Client: I have a three-helix minibinder of 79 residues, set against an AraC effector-binding domain-containing protein from Burkholderiaceae. How does the starting design sit on it?
Target sequence: MPKQLQHFDAFTVSGLSIRTQNSDESNPKTAKIGALWRDFFGRDLMNSISNREPNTPIYGVYSGYDSDQNGLFDVNAGVRVSDLLDNDETDVEVGATTNEFTNIDIEAGEYMAFPTTGDMPQRIIDGWGMVWAHFEGETTYKRRFTTDFEQYVDNDNVVIYIAVEKK
Starting binder sequence: MRRRRKLTREEIRRIIREIWEEYLEVDPDTPPLTDEEVEFLVDYFQYLAERYGNFSEEQVRMLLNRFRTFYNLYRALRR

The predicted pose of the binder on its target:
Amino acid sequence: MPKQLQHFDAFTVSGLSIRTQNSDESNPKTAKIGALWRDFFGRDLMNSISNREPNTPIYGVYSGYDSDQNGLFDVNAGVRVSDLLDNDETDVEVGATTNEFTNIDIEAGEYMAFPTTGDMPQRIIDGWGMVWAHFEGETTYKRRFTTDFEQYVDNDNVVIYIAVEKK
Amino acid sequence: MRRRRKLTREEIRRIIREIWEEYLEVDPDTPPLTDEEVEFLVDYFQYLAERYGNFSEEQVRMLLNRFRTFYNLYRALRR
Repeated sequence: MPKQLQHFDAFTVSGLSIRTQNSDESNPKTAKIGALWRDFFGRDLMNSISNREPNTPIYGVYSGYDSDQNGLFDVNAGVRVSDLLDNDETDVEVGATTNEFTNIDIEAGEYMAFPTTGDMPQRIIDGWGMVWAHFEGETTYKRRFTTDFEQYVDNDNVVIYIAVEKK
Repeated sequence: MRRRRKLTREEIRRIIREIWEEYLEVDPDTPPLTDEEVEFLVDYFQYLAERYGNFSEEQVRMLLNRFRTFYNLYRALRR
């Protein structure tokens, strides 16, 4: 189960967004990530975003980092969406039609893959624990703090991708 | 680098029970953890600490927040 580098071309995730920090997320009175996902699933947004690329995973995207993991950042719960570039007369304009939906561009580049293990829901704990442990040690690669994402293919296939660059 | 102190089983259990009570205060519809689920999480955090290194209380609380995100959905599906 080695952690492998994987290249991604740029793509777009559309969904709900919040801004938070780790100290807020350890306190239920200030935590926002739970409500973000509750709204995403409770409103059935994976089926409501009309330009979703079919049969693609649900994504949790981390972006907008003020500094590193210890500062403020954005979290987006969403799905991969297509651009409507084939037709000059589209019904949807990027960024203009989604007052409640936010588009986040996943930066093209190198990512380190962290496949989670075990059953849902605890496999998410395993995944982030593994990420933290990896980057607290001596590493060849460092985090870029551009975009990072969780890819939820299904309950048995959830991978955390961390943007990296060679030291 | 600085080493974090190892949390005991009793400390992990206390953190789990305290944060779940806090969840109930902010969201009264929060499903309670069963005693079996609490002990599973205690065992699980000990297992992860052996593999990934010791967690701070703040880290345990953040990870529990992520666990909770899908716990409610998972329990609804079992019903």

Consultant: First, a caution: every structure and every verdict on binding here is computed, and nothing has been measured. In the model, the binder's helix 1 rests on the target's Pro28 and Lys29, with Ile19, Glu22, Tyr23 and Val26 in contact. Helix 2 runs past the target's Gln122, Ile125 and Asp126, using Phe40, Tyr44, Phe45, Leu48 and Tyr52. Helix 3 has the most contacts: Met62 and Leu63 meet the target's Trp132, Arg66 forms a salt bridge with Glu150, and Phe70 lies against Trp37 and Phe41. Each step is compared with the incumbent, the best design so far, which for now is this one.

Client: I only have budget for variants that improve binding. Does the first step, E22Q+L41G, qualify?

Consultant: It doesn't; predicted binding goes down, so the incumbent stays. On helix 1, Gln22 still touches the target's Pro28, as Glu22 did. Position 41, on helix 2, has no steady target contact either way, but nearby Phe45 and Leu48 both lose Ile125, and Arg61 loses its hydrogen bond to the backbone of Ser26. Glycine makes helices more flexible, so L41G may have loosened helix 2, though the pair can't be separated.

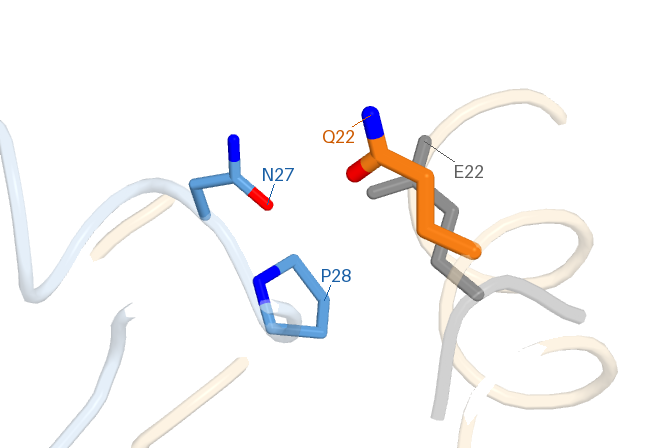
E22Q on the binder, old side chain in gray and new in orange, with the target's Asn27 and Pro28 in blue. Throughout, dashed lines are the polar contacts of just the one model drawn; the discussion ignores those that don't recur across predictions.

Client: Characterise the effect of L41W+L63A on binding to the target.

Consultant: Unfavourable: binding is predicted to suffer, and neither change is kept. Trp41 gains contact with the target's Ile125, but Phe45 and Leu48 lose theirs. On helix 3, Leu63 touches both Ile125 and Trp132, while Ala63 reaches only Ile125. Alanine is probably too small to fill that space, although L41W may share the blame.

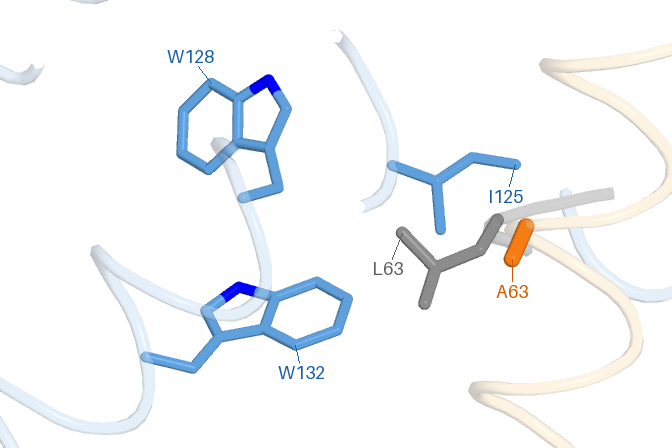
L63A on the binder, with the target's Ile125, Trp128 and Trp132.

Client: If we swap in the D27M+M62I variant, does the binder hold onto the target any differently?

Consultant: Not really; the prediction is about the same, and the incumbent stays. Asp27, just after helix 1, forms a salt bridge with the target's Arg38. Met27 only rests against that arginine, so the salt bridge seems to add little here. On helix 3, Ile62 keeps all of Met62's contacts, with Asn22, Glu25, Ser26 and Trp132, as one greasy side chain replaces another.

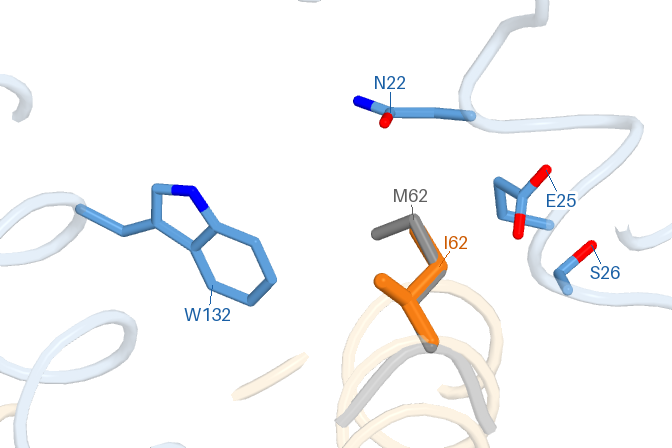
M62I on the binder, with the target's Asn22, Glu25, Ser26 and Trp132.

Client: Would you be able to tell me whether N65V+F67Y damages the interface between this binder and the target?

Consultant: No, it likely benefits binding, and the pair becomes the new incumbent. Both positions are on helix 3. Asn65 has a hydrogen bond to the target's Glu25; Val65 gives that up and rests on Pro28 instead, a greasy contact that suits valine. Tyr67 keeps Phe67's contacts with Pro121, Gln122 and Ile125 while adding a polar hydroxyl. The step doesn't show which change matters more.

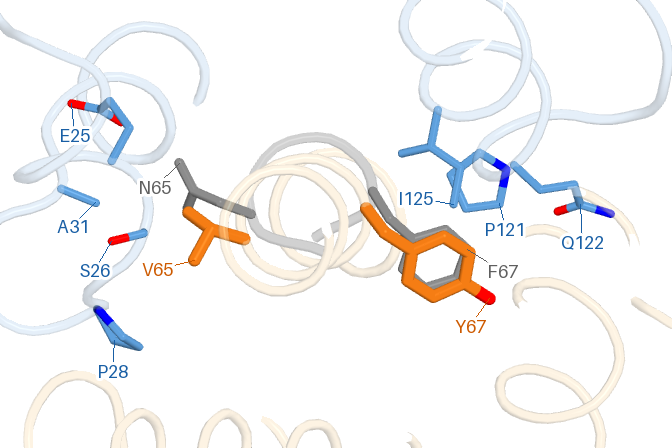
N65V and F67Y on the binder, with the target's Glu25, Ser26, Pro28, Ala31, Pro121, Gln122 and Ile125.

Client: I only want to pay for better binding. Does V65N+Y74K, made on that new incumbent, qualify?

Consultant: It doesn't; predicted binding is flat, so Val65 and Tyr74 stay. Asn65 trades the contact with the target's Pro28 for the hydrogen bond to Glu25 again. Near the end of helix 3, Tyr74 lies against Met120 and Asn155, whereas Lys74 only grazes Met120. Since the total hardly moves, the model seems to tolerate either residue at 65 and to ask little of 74.

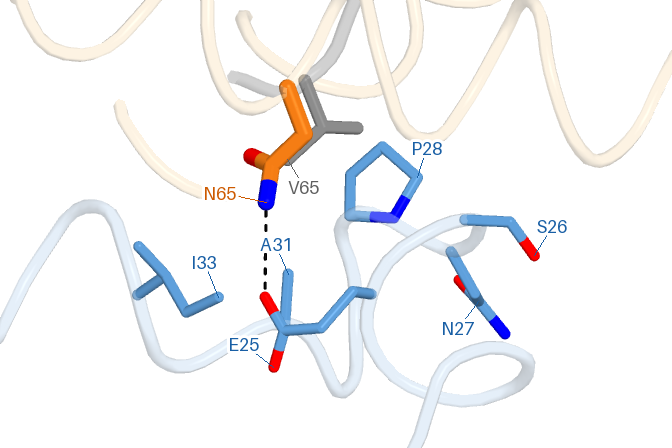
V65N on the binder, with the target's Glu25, Ser26, Asn27, Pro28, Ala31 and Ile33.

Client: Characterise the effect of Y47H+E58G.

Consultant: Strongly unfavourable: predicted binding falls a long way, and both changes are dropped. Neither original side chain does much at the interface: Tyr47 on helix 2 grazes the target's Asp126, and Glu58 at the start of helix 3 grazes Asn22, Ser23 and Ser26. The losses appear elsewhere, as Asp27 loses Arg38, Leu48 loses Ile125 and Thr69 loses Trp37. Glycine's flexibility at the start of a helix could be part of the reason, but Y47H isn't ruled out.

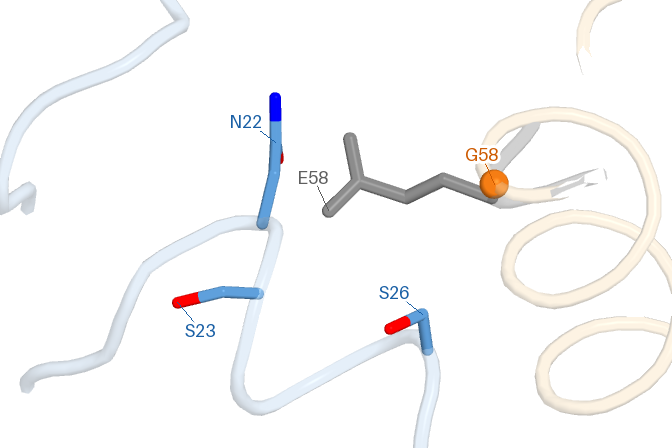
E58G on the binder, with the target's Asn22, Ser23 and Ser26.

Client: If we swap in Y44Q+M62Y, does the binder hold on any differently?

Consultant: Yes, it loses hold, and by a large margin in the prediction; the incumbent stands. In the middle of helix 2, Tyr44 lies on the target's Gln122 and Ile125 and hydrogen-bonds to the backbone of Gln122. Gln44 keeps only a faint touch on Gln122. Tyr62 still meets Trp132 but leaves Asn22 and Ser26. Glutamine has no aromatic ring to cover Ile125, a likely part of the loss, though M62Y came with it.

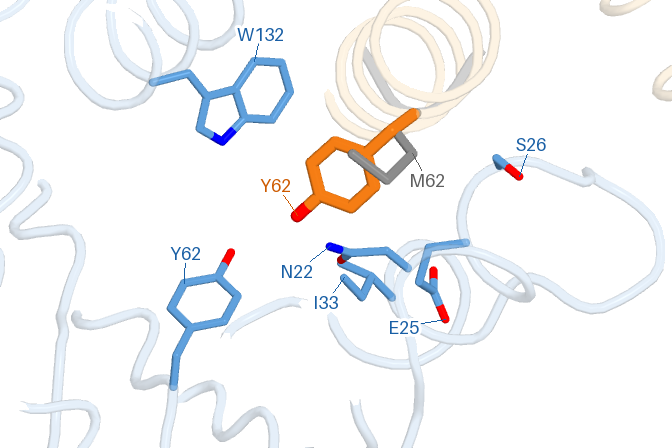
M62Y on the binder, with the target's Asn22, Glu25, Ser26, Ile33, Tyr62 and Trp132.

Client: Can you tell me whether L63F+A76Q damages the interface?

Consultant: Yes, binding likely suffers, so Leu63 and Ala76 remain. Phe63 touches the same target residues as Leu63, Ile125 and Trp132, and position 76, near the end of helix 3, has no steady contact before or after. Around them, though, Phe45 and Leu48 both come away from Ile125, and Asp27 loses Arg38. The bulkier ring at 63 may be crowding its neighbours.

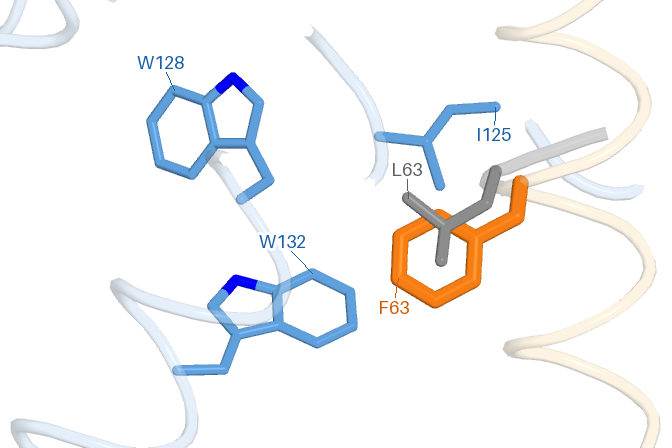
L63F on the binder, with the target's Ile125, Trp128 and Trp132.

Client: Does R51W+Y67F qualify as an improvement?

Consultant: It doesn't; predicted binding drops sharply, and the incumbent is unchanged. Arg51, late in helix 2, only grazes the target's Asp126, while Tyr67 lies on Pro121, Gln122 and Ile125. In the variant, the model can't place either new side chain with confidence, so the contacts don't explain the fall. Phe67 was also in the starting design, which makes R51W a suspect, but no step tests it alone.

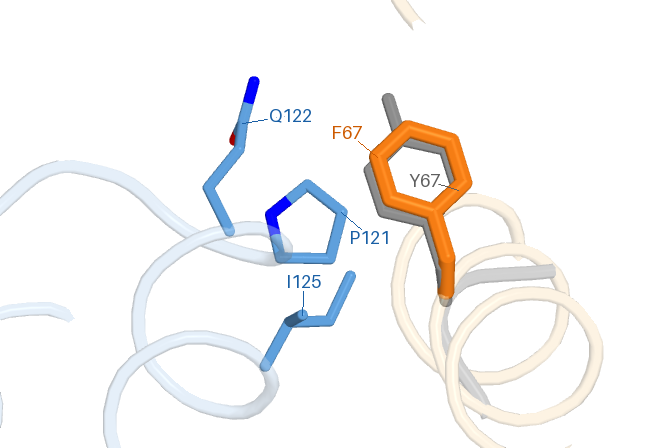
Y67F on the binder, with the target's Pro121, Gln122 and Ile125.

Client: Characterise the effect of F55L+M62I.

Consultant: Unfavourable: binding is predicted to weaken, and neither change is carried forward. Phe55, in the loop before helix 3, rests on the target's Gly129 and Trp132; Leu55 has no steady contact with the target. Ile62 keeps Met62's contacts and adds Glu25. The lost aromatic contact at 55 is the likelier cause, since M62I came with a flat result earlier.

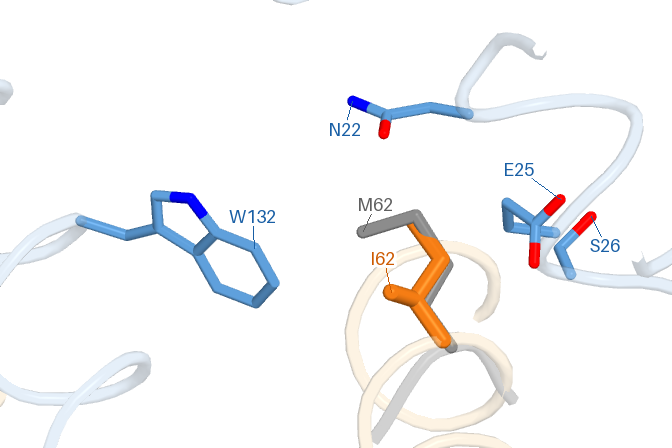
M62I on the binder, with the target's Asn22, Glu25, Ser26 and Trp132.

Client: And if we swap in Y52I+V65S, is the hold any different?

Consultant: Yes, it loses hold badly in the prediction, so both changes are rejected. Tyr52, at the end of helix 2, hydrogen-bonds to the target's Asp126 and also touches Gly129, Met130 and Ala133. Ile52 keeps only Gly129. Ser65 loses Pro28 and just brushes Glu25 and Ala31. Isoleucine can't form the side-chain hydrogen bond, which probably accounts for part of the drop.

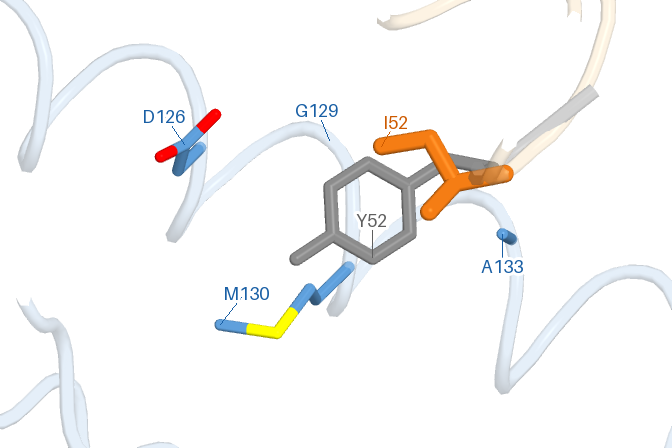
Y52I on the binder, with the target's Asp126, Gly129, Met130 and Ala133.

Client: Would Y44F+V65N damage the interface?

Consultant: No, binding likely holds; the prediction is about level and the incumbent stays. Phe44 gives up Tyr44's hydrogen bond to the backbone of Gln122 but still covers the target's Gln122 and Ile125. Asn65 swaps Pro28 for hydrogen bonds to Glu25. The ring at 44 therefore seems to matter more than its hydroxyl.

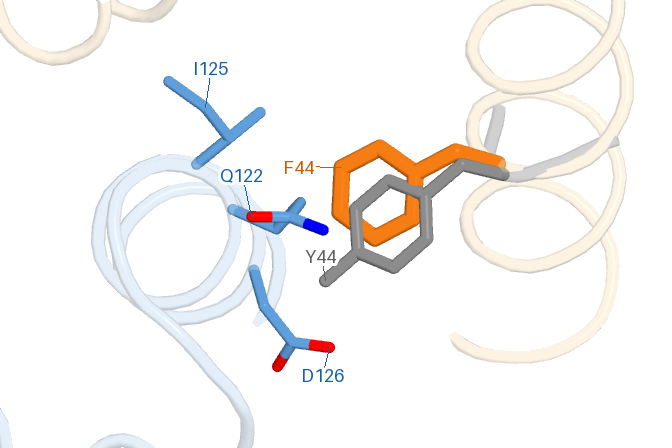
Y44F on the binder, with the target's Gln122, Ile125 and Asp126.

Client: I'm only funding gains. Does R51K+Y52T qualify?

Consultant: It doesn't; predicted binding falls steeply, and Arg51 and Tyr52 stay. Lys51 loses Arg51's faint touch on the target's Asp126. Thr52 keeps Gly129 but loses Asp126, Met130 and Ala133. Tyr44 picks up a hydrogen bond to Asp126, evidently without making up the difference. Threonine is probably too small to replace tyrosine's reach.

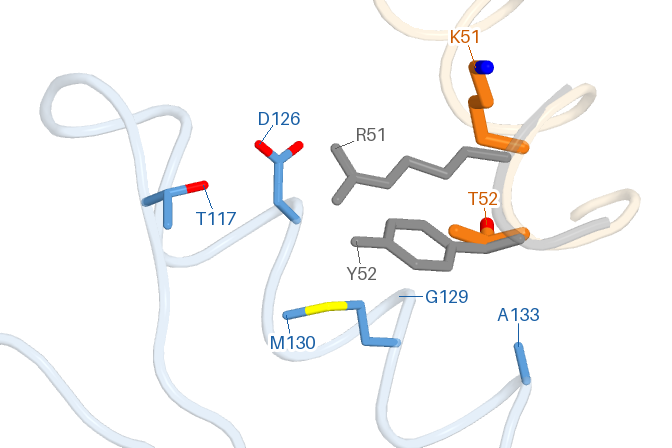
R51K and Y52T on the binder, with the target's Thr117, Asp126, Gly129, Met130 and Ala133.

Client: Characterise the effect of F55Y+L73R.

Consultant: Unfavourable: predicted binding declines, and the incumbent stands. Tyr55 keeps Phe55's contacts with the target's Gly129 and Trp132. Late in helix 3, Leu73 touches Trp37 and Phe41, while Arg73 keeps only Phe41. A charged side chain is likely a poorer match for those two aromatics, though F55Y can't be cleared.

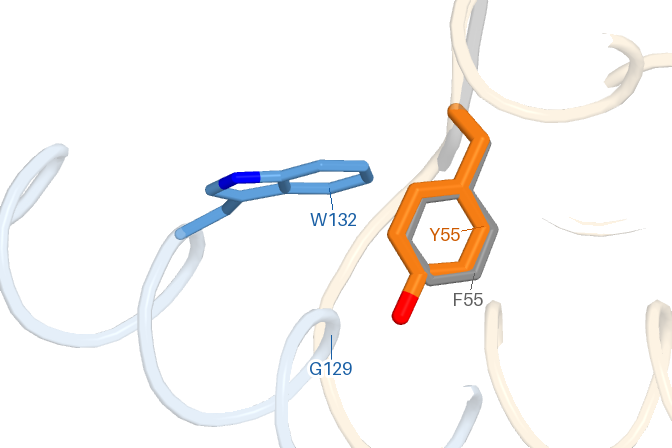
F55Y on the binder, with the target's Gly129 and Trp132.

Client: If we swap in Y44F+M62I, does the binder hold on any differently?

Consultant: Yes, it is predicted to hold on better, and the pair joins N65V+F67Y in a new incumbent. Phe44 still covers the target's Gln122 and Ile125 without the hydrogen bond, and Ile62 keeps Asn22, Ser26 and Trp132. Arg66 gains Ile125, while Asp27 loses Arg38 and Leu48 loses Ile125. These contacts don't clearly explain the gain, nor do they divide it between the two changes.

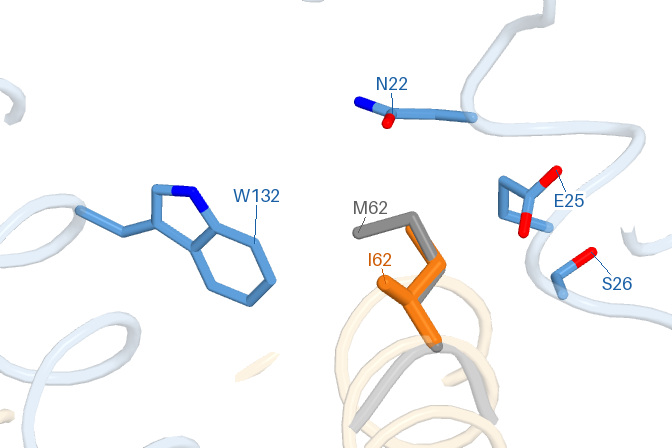
M62I on the binder, with the target's Asn22, Glu25, Ser26 and Trp132.

Client: Does I19E+E22I damage the interface of that incumbent?

Consultant: Yes, binding likely suffers, so neither change is kept. Both positions are on helix 1. Glu19 still touches the target's Pro28, and Ile22 touches Pro28 and Lys29. Even so, Glu25 loses its salt bridge with Lys29, and Val65 loses Pro28. The Asp27 to Arg38 salt bridge returns without rescuing the result. A charge at 19 may suit the spot beside Pro28 less well than a greasy side chain.

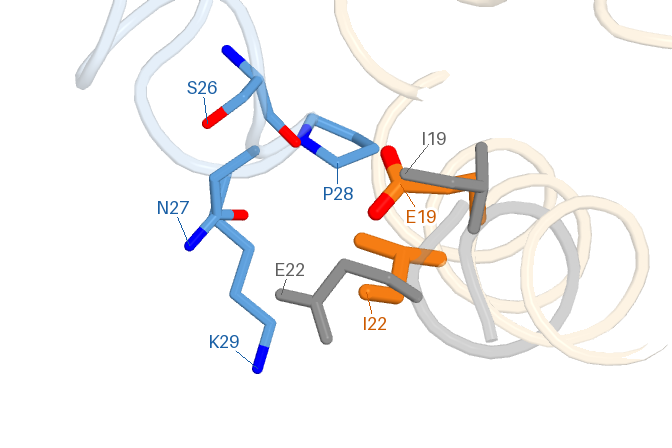
I19E and E22I on the binder, with the target's Ser26, Asn27, Pro28 and Lys29.

Client: Does I19E+L73I qualify?

Consultant: It doesn't; predicted binding drops heavily, and the incumbent stays. Glu19 again keeps Pro28, and Ile73 keeps Leu73's contacts with the target's Trp37 and Phe41. Val65 loses Pro28, and Arg66 loses Ile124 and Ile125. The direct contacts at the changed positions don't account for so large a fall.

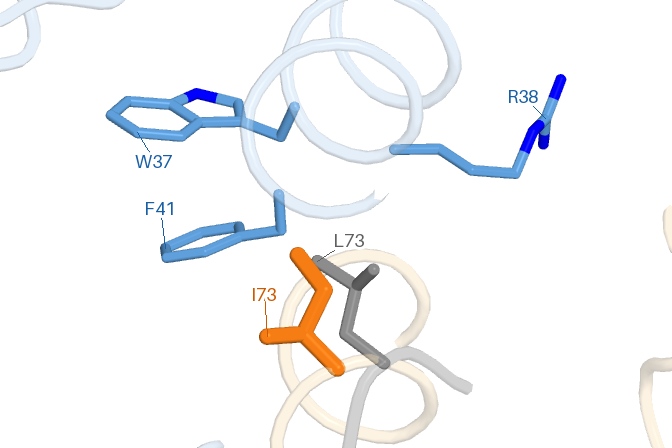
L73I on the binder, with the target's Trp37, Arg38 and Phe41.

Client: So which design finishes as the best?

Consultant: The one carrying N65V+F67Y and Y44F+M62I, which is predicted to bind better than the starting design.
Final binder sequence: MRRRRKLTREEIRRIIREIWEEYLEVDPDTPPLTDEEVEFLVDFFQYLAERYGNFSEEQVRILLVRYRTFYNLYRALRR

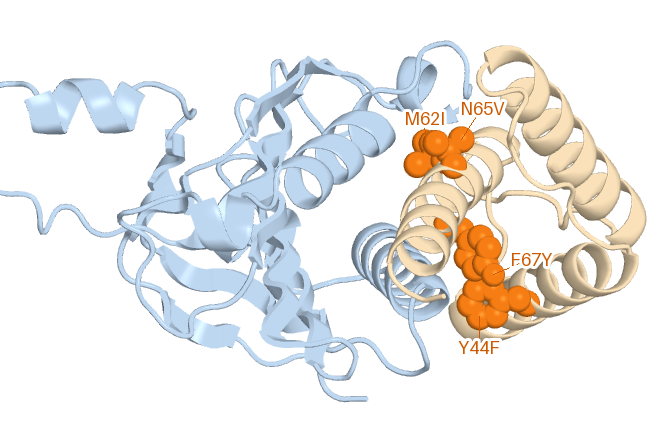
The whole final complex, target in pale blue and binder in pale orange, with the side chains that differ from the start as orange spheres.

Client: What does this target want from a binder?

Consultant: The predictions favor aromatic residues along helix 2 and the loop after it. Tyr52 stands out: both replacements, Ile and Thr, came with large losses. Position 44 wants a ring over Gln122 and Ile125, and Phe serves at least as well as Tyr. Position 55 favors Phe over Leu or Tyr.

On helix 3, position 63 favors Leu, since smaller Ala and larger Phe both came with losses. Position 62 accepts Met or Ile, and Tyr looks doubtful. Val65 and Asn65 come out about even, while Tyr67 arrived with a gain. Leu73 suits Trp37 and Phe41 better than Arg, and apparently better than Ile. Arg66, with its salt bridge to Glu150, persists in the final model but was never varied.

On helix 1, keep Ile19 by Pro28, as Glu was in two losing pairs. The Asp27 to Arg38 salt bridge looks dispensable. Be wary of glycine within the helices, even where a side chain barely meets the target. Because every step paired two changes, these remain leanings, not isolated effects.